# Designing a minibinder against a cupin domain

The target is a cupin type-2 domain-containing protein from Actinomycetes: MEDQVWQPLVTVEGLPLTGGEGRFRLLETAESGLAYLIHYPAGVASPTHAHDHDSIVYVLSGRIRGTVDGVEAELEPGASILHPRGVDHHVEALTDSMWVEFKSPLPRRPPIA

The starting design is a helical minibinder of 90 residues: MIIEEFADELKRVLERLRRAGVEDIDDVYEAAMDFGRDLMRRHKTEEARRFAHYMITAAFPLASRRPGKTADDIIDEIIEAAEEYVRRSR

Modelled complex:
């Protein structure tokens, strides 16, 4: 069964992206959480938001700018960052970018769509 | 087989929400996600993990919030996704 199909990414936690659309694939699912592969073209950004699960971002390609609780950082391939549950965070693709995002515990609602 | 049992269990969960008159589509999502997590916890098998994976993959895009979609619509879509998974697994 083929189940690794890219899907359009237009919202994060029900809020629309800016600067365009992304794409995502659900890579793996476990009782404890899940992992997405996420692609944002340059200039695409998520709104600032928080959620009930932790997310860990690991950058594969490109460069993203993120904020966590108002603290800004730029991430290049190989860099990672934690988005702790309950803490406002945001991601913007400075260039065409791709990253893995782990989420735990397993979200109870669609975190992206 | 076992996958058919998983789909039947999920259908029963969702039909209970329908009979109870649930109107909030977030309650439907939460029930479906809770089911997938519970299934993996109870069975601890690759079959349970793959079923949950398919449902999350299928349910999130099909269940996106849109004007005019009701809880019944989302329930129907999730049940159809489960039935399709069973058909593909034969």
């Amino acid at each position: 069964m083929e189940d690794q199909v890219w899907q359009p990414l237009v919202t994060v936690e029900g809020l629309p992206l800016t600067g365009g659309e992304g794409r995502f694939r659900l890579l793996e699912t476990a009782e404890s959480g899940l992992a997405y592969l996420i692609h944002y073209p340059a200039g695409v950004a998520s709104p600032t938001h928080a959620h009930d699960h932790d997310s860990i971002v690991y950058v594969l390609s490109g460069r993203i700018r993120g904020t966590v609780d108002g603290v800004e950082a730029e991430l290049e391939p190989g860099a990672s960052i934690l988005h702790p549950r309950g803490v406002d965070h945001h991601v913007e693709a400075l260039t065409d970018s791709m990253w893995v995002e782990f989420k735990s515990p397993l979200p109870r609602r669609p975190p992206i769509a | 087989m076992i996958i058919e049992e998983f789909a039947d269990e999920l259908k029963r969960v969702l039909e209970r929400l329908r009979r109870a008159g649930v109107e909030d589509i977030d309650d439907v999502y939460e029930a479906a996600m809770d089911f997938g997590r519970d299934l993996m916890r109870r069975h601890k098998t690759e079959e349970a993990r793959r079923f949950a994976h398919y449902m999350i993959t299928a349910a999130f895009p099909l269940a996106s919030r849109r004007p005019g979609k009701t809880a019944d619509d989302i329930i129907d879509e999730i049940i159809e996704a489960a039935e399709e998974y069973v058909r593909r697994s034969r």

The site combines target strands, carrying Gln7 and the stretch from Leu26 to Ala30, with a target loop running through Leu106, Arg108, Arg109 and Pro110. The binder's helix 2 sets acidic side chains against the loop's arginines, while helix 3 lies mainly across the strands. Below, target residues are always marked as such, and all others belong to the binder.

Structures and outcomes alike come from computation, and none is measured in an experiment.

## Along helices 2 and 3

Problem. The starting design is the first running best. How does it respond to Arg41Ala in helix 2 with His53Asp and Pro61Arg in helix 3?

Solution. Predicted binding is far weaker. In the starting design, Arg41 touches target Glu31, Pro61 meets target Gln7, and His53 rests against target Leu26, Glu28 and Thr29, hydrogen-bonding to the last. The variant cannot be placed reliably. Repulsion between Asp53 and target Glu28 is plausible, but any of the mutations could be responsible.

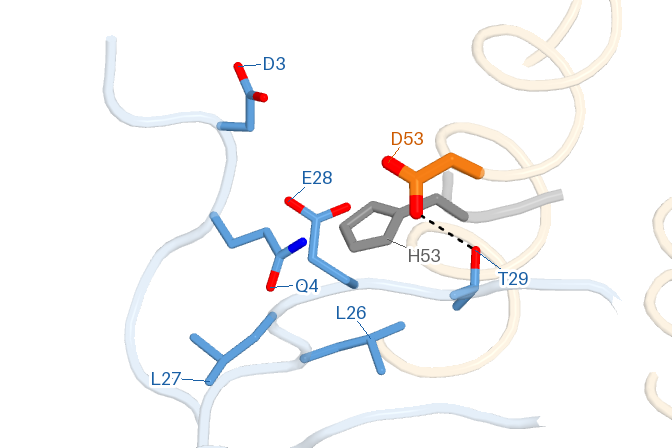
His53Asp near target Leu26, Glu28 and Thr29, with the old side chain gray, the new one orange and target residues blue. These views use one predicted model apiece and draw its polar contacts as dashes; the text follows the consensus of the predictions, so the two can differ.

Problem. What follows from Glu30Tyr and Met40Lys in helix 2, together with Ser64Ile in helix 3?

Solution. The modelled interaction gets much weaker, and no dependable arrangement emerges. Tyrosine cannot form Glu30's salt bridges to target Arg108 and Arg109, and lysine puts a charge where Met40 lies against target Thr29, Ala30 and Glu31. Ser64 only grazes target Ala113, so it has less to lose, though the effects cannot be separated.

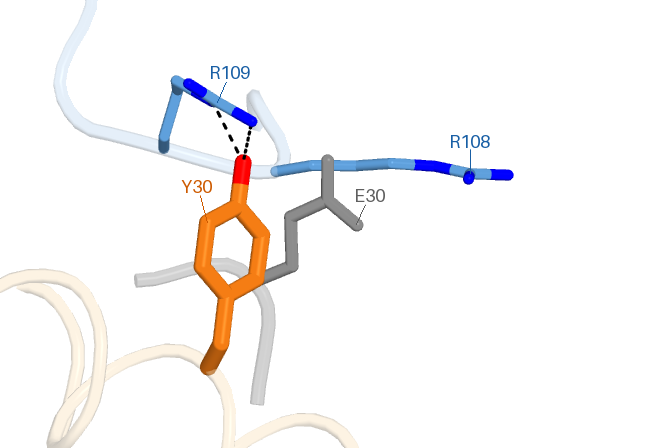
Glu30Tyr beside target Arg108 and Arg109.

## Helix 3 and the target's strands

Problem. What do Thr57Asn and Phe60Met, about a turn apart on helix 3, do?

Solution. Predicted affinity is higher, and this variant becomes the running best. Thr57 has a backbone hydrogen bond with target Gln7, whereas Asn57 hydrogen-bonds to target Asp3 and Gln7 and leans on target Leu26. Phe60 touches target Arg109 and Pro110, whereas Met60 keeps the proline and reaches target Phe24 and Tyr36. Flexible methionine may fit among these rings more easily than phenylalanine, but the gain belongs to the pair.

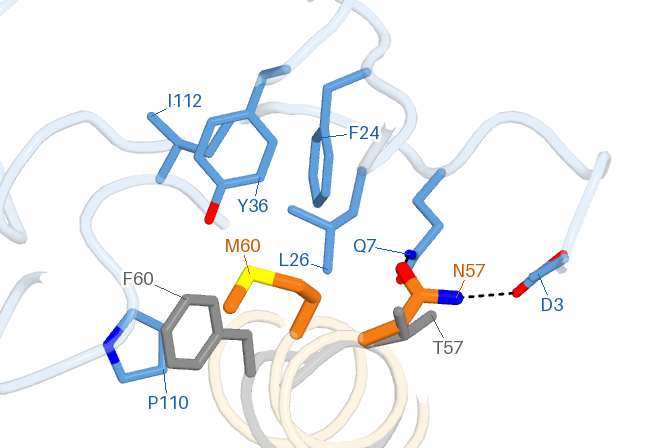
Phe60Met and Thr57Asn among target Gln7, Phe24, Leu26, Tyr36 and Pro110.

Problem. How does the running best fare with Asp26Glu in helix 2 and Tyr54Phe and Met60Gln in helix 3?

Solution. Predicted binding is about the same, so the running best stays. Glu26 preserves the salt bridge to target Arg109, and Phe54 gives up only a faint contact with target Met1. Gln60 touches target Phe24, Tyr36 and Pro110 as methionine does, and adds a hydrogen bond to the tyrosine. Length and flexibility may therefore matter more here than strict hydrophobicity.

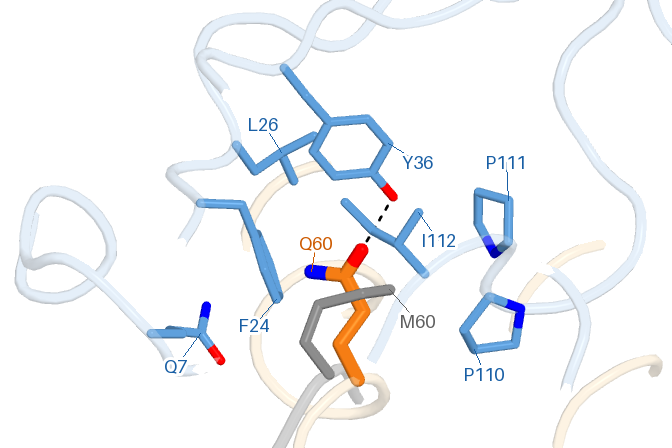
Met60Gln with target Phe24, Tyr36 and Pro110.

Problem. Suppose helix 3 takes Arg49Thr, Ile56Leu and Asn57Gly. What happens?

Solution. Predicted affinity is far lower, and the binder's position becomes uncertain. Threonine cannot reproduce Arg49's salt bridge to target Glu28, and leucine reshapes a side chain that touches target Leu26 and Leu106. Glycine removes Asn57's hydrogen-bonding amide and tends to loosen helices. Several losses may be adding up.

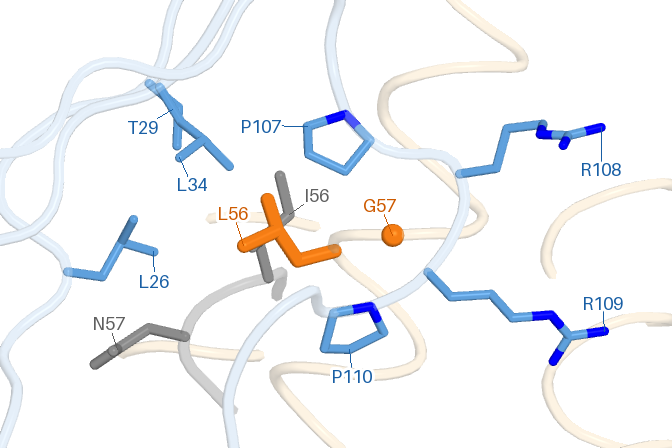
Ile56Leu and Asn57Gly near target Leu26, Thr29 and Leu34.

## Around target Glu28 and Glu31

Problem. What is the effect of Arg41Gly in helix 2 and Arg88Glu in helix 4?

Solution. The modelled interaction gets stronger, and both mutations are carried forward. The contacts do not readily explain it. Gly41 loses the salt bridge to target Glu31 and now only brushes that residue, while position 88 has no lasting contact before or after. Elsewhere, Glu30 settles against target Arg108. The binder's more negative charge may suit the target's arginine loop.

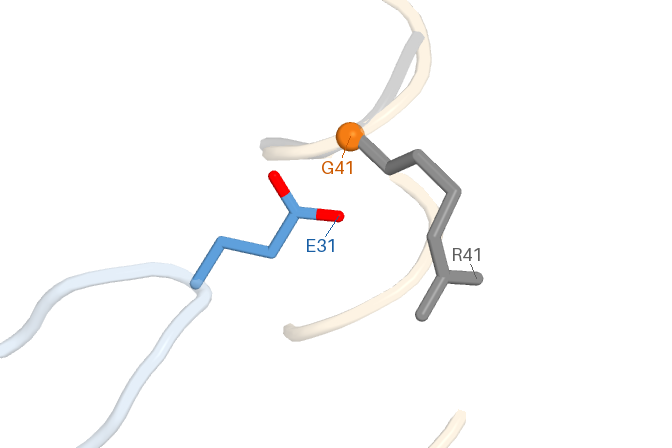
Arg41Gly beside target Glu31.

Problem. Where do Asp34Phe in helix 2 and Arg49Pro in helix 3 lead?

Solution. Predicted binding is weaker. Phe34 loses aspartate's salt bridge to target Arg108 and finds no stable replacement. Arg49 pairs with target Glu28 and hydrogen-bonds to the backbone of target Thr29, but Pro49 only skims that threonine. New contacts from His53 to target Leu26 and Leu27 apparently do not make up for the missing charge pairs.

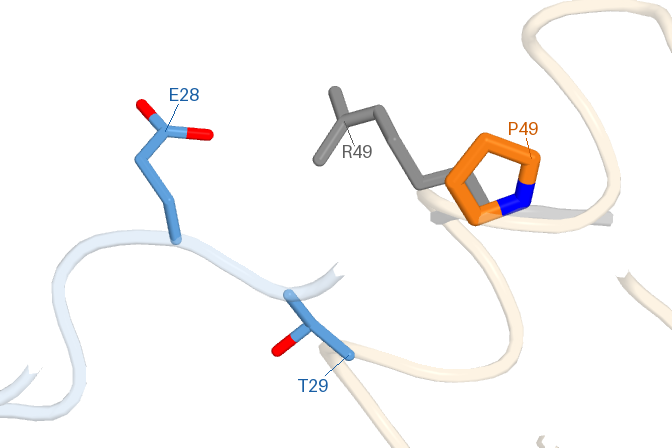
Arg49Pro with target Glu28 and Thr29.

Problem. How do Arg49Val and Pro61Ala, toward opposite ends of helix 3, affect the design?

Solution. The modelled interaction gets far weaker, with no trustworthy structure for the complex. Pro61's contact with target Gln7 could be disturbed. Valine is also too short and nonpolar to pair with target Glu28, and losing that pairing is a likely cause shared with the Thr49 and Pro49 variants.

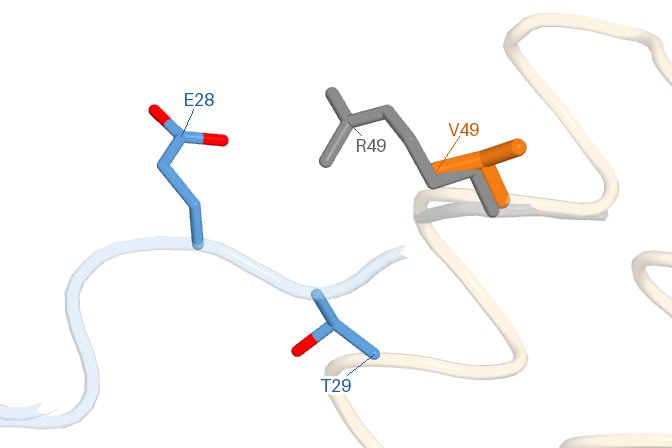
Arg49Val near target Glu28 and Thr29, with the variant laid onto the earlier design's pose.

## Helix 2 and the target's arginine loop

Problem. What results from Glu30Gln and Arg37Val in helix 2, plus Arg49Ile in helix 3?

Solution. Predicted affinity is much lower, and the variant finds no convincing placement. Valine removes a positive charge close to target Arg108, but also shortens the side chain that reaches target Leu106. Any relief is probably outweighed by neutralizing Glu30 and Arg49, which both form salt bridges in the running best.

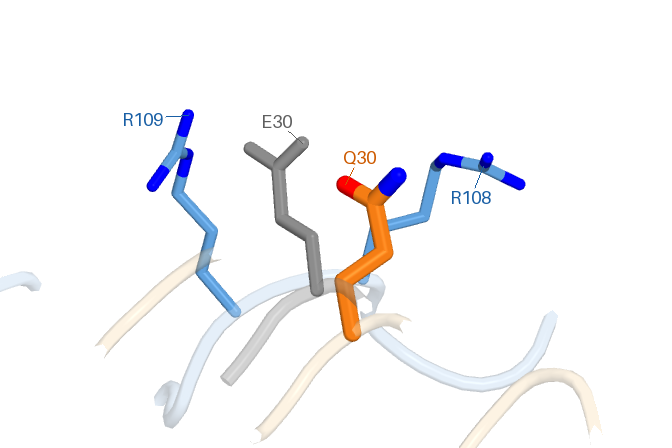
Glu30Gln facing target Arg108 and Arg109.

Problem. What if Glu30Tyr is paired with Met33Ser, its neighbour on the next turn of helix 2?

Solution. This variant has lower predicted affinity. Tyr30 touches target Arg108 but forms no salt bridges. Met33 lies along target Pro107, Arg108 and Arg109, whereas the small Ser33 hardly reaches the loop. Asp34 also loses its salt bridge, and Ile56 and Pro61 lose contacts with the strands, suggesting that the disturbance spreads across the interface.

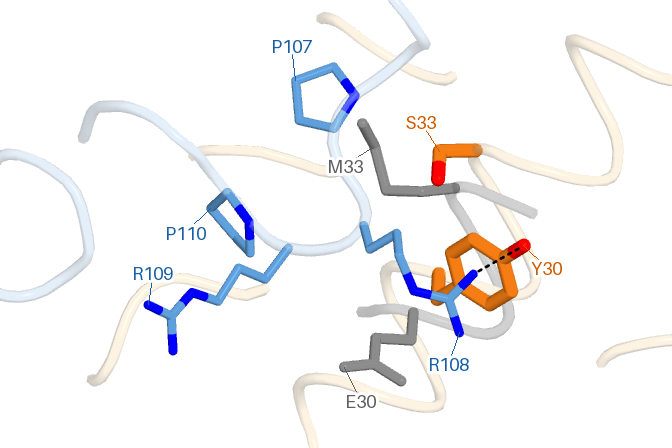
Met33Ser and Glu30Tyr along target Pro107, Arg108, Arg109 and Pro110.

Problem. How does a variant with Glu30Gln and Met40Tyr in helix 2 and Pro61Leu in helix 3 compare?

Solution. Its predicted binding is far weaker, and its geometry is too uncertain to read. Gln30 keeps glutamate's shape without the charge that attracts the target's arginines. The bulkier Tyr40 may fit poorly against target Thr29 to Glu31, and Leu61 may crowd target Gln7.

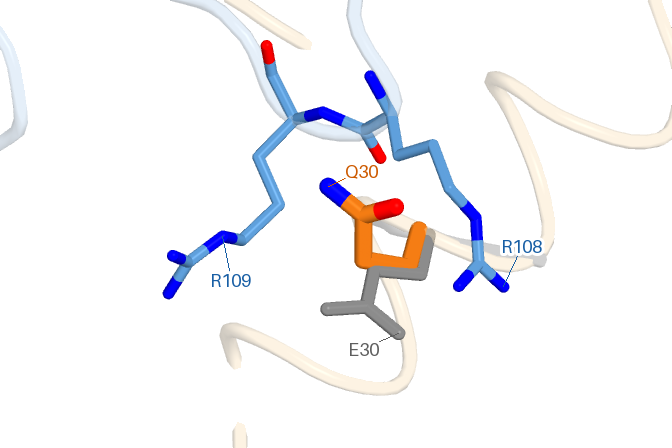
Glu30Gln by target Arg108 and Arg109, with the variant superimposed on the earlier design's pose.

Problem. What does Glu30Tyr do when its companion is Ala59Met in helix 3?

Solution. Predicted affinity is essentially unchanged, and the running best stays. Tyr30 loses the salt bridges but lies against both target Arg108 and Arg109, as aromatic rings often do with arginine. Met59 makes fuller contact with target Pro110 than alanine does, while Met60 loses its own contact there. The charge at position 30 thus appears replaceable when enough packing remains.

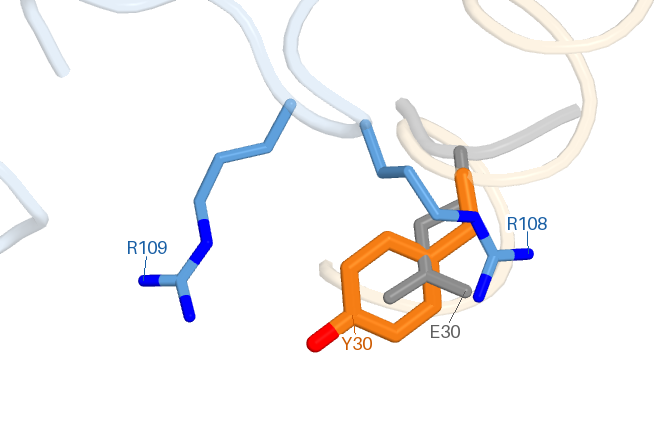
Glu30Tyr with target Arg108 and Arg109.

## Facing target Gln7, Phe24 and Leu26

Problem. Asp34Glu in helix 2 and Asn57Gln in helix 3 each lengthen a side chain by one carbon. What is the result?

Solution. The modelled interaction gets weaker. Glu34 does not keep the salt bridge to target Arg108, and Gln57 has a backbone hydrogen bond with target Gln7 but leaves target Leu26. Met60 also loses contact with target Pro110. Since the functional groups are unchanged, reach probably matters at one or both positions.

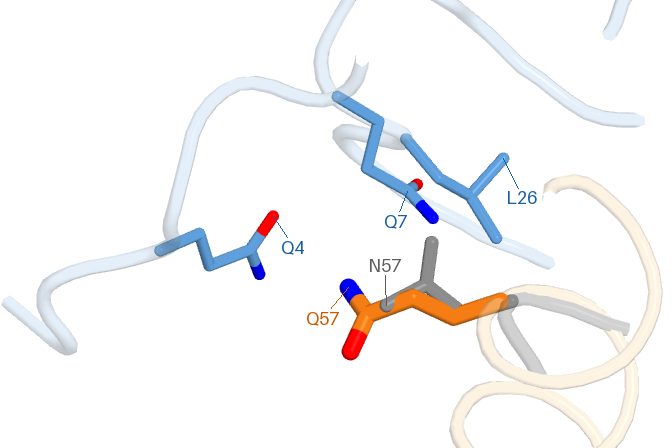
Asn57Gln near target Gln4, Gln7 and Leu26.

Problem. What comes of Met55Ile, Ala59Asp and Pro61Ala, all in helix 3?

Solution. Predicted binding is stronger, making this the running best. Little changes at the mutated sites: position 55 has no persistent contact, 59 still grazes target Pro110, and 61 still meets target Gln7. Elsewhere, Ser64 gains target Phe24, Arg65 gains target Pro8, and Asp27 forms a salt bridge with target Arg109, although Asp34 and Ile56 lose contacts. Removing proline may let the end of the helix lie closer to the target, but no variant isolates that mutation, and it does not rescue the earlier Val49 variant.

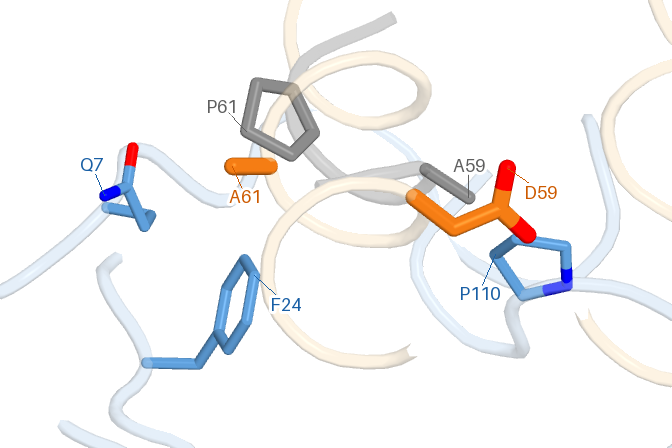
Pro61Ala and Ala59Asp with target Gln7, Phe24 and Pro110.

Problem. How does the design respond to Asn57Lys and Ala61Pro in the same helix?

Solution. Predicted affinity is far lower. Asn57 rests on target Leu26, whereas Lys57 makes only glancing contact with it and with target Gln7. Pro61 still meets target Gln7, but the contacts just gained by Asp27, Ser64 and Arg65 disappear. That fits the idea that proline alters how the helix sits, though lysine may contribute too.

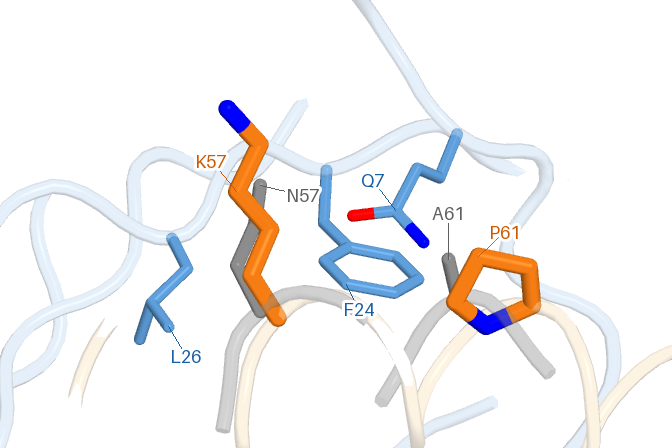
Asn57Lys and Ala61Pro opposite target Gln7, Phe24 and Leu26.

Problem. What happens with Met40Asn in helix 2 and Asn57Thr in helix 3?

Solution. The modelled interaction gets much weaker, leaving no reliable picture of the complex. The shorter, polar Asn40 probably cannot cover target Thr29 to Glu31 as methionine does, and Thr57 may give up target Leu26. Because the starting design accommodates threonine, suspicion falls more on position 40, without proof.

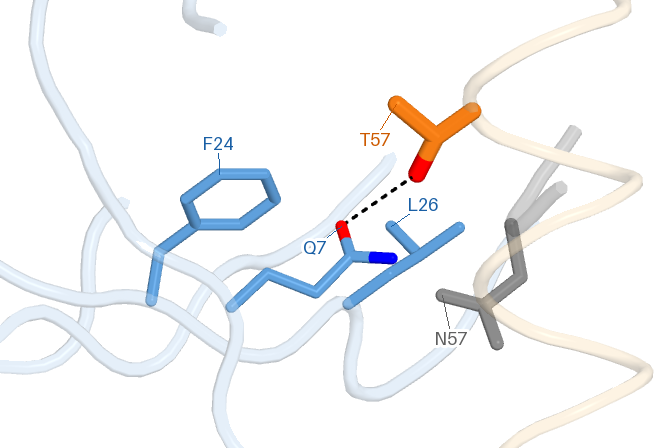
Asn57Thr near target Gln7, Phe24 and Leu26.

## The whole interface

The overall best is the variant that adds Met55Ile, Ala59Asp and Pro61Ala to Thr57Asn, Phe60Met, Arg41Gly and Arg88Glu. Its predicted binding is far stronger than that of the starting design, and its interface is modelled with confidence.

Its sequence is: MIIEEFADELKRVLERLRRAGVEDIDDVYEAAMDFGRDLMGRHKTEEARRFAHYIINADMALASRRPGKTADDIIDEIIEAAEEYVRESR

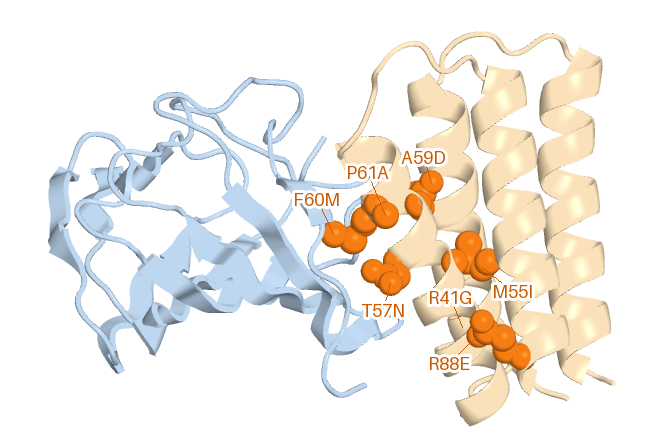
The final complex, with the target pale blue, the binder pale orange and side chains that differ from the start as orange spheres.

Against the target's loop, the predictions favor an acidic helix face, with Asp26, Asp27 and Glu30 around target Arg108 and Arg109 and the long Met33 alongside. Tyrosine at position 30 is tolerated in one combination but brings no gain.

Against the strands, they favor a long, flexible side chain at position 60 between target Phe24, Tyr36 and Pro110, and the short amide of Asn57 on target Leu26. Alanine is preferred to proline at position 61 in the best design's setting. His53 hydrogen-bonds to target Thr29, Arg49 pairs with target Glu28, and Met40 covers target Thr29 to Glu31.

The predictions disfavor every variant that replaces Met33, Met40, Arg49, His53 or Asn57, as well as those that replace Asp34 or Arg37. These mutations always come with others, so the caution is firmest where it recurs, at positions 40, 49 and 57.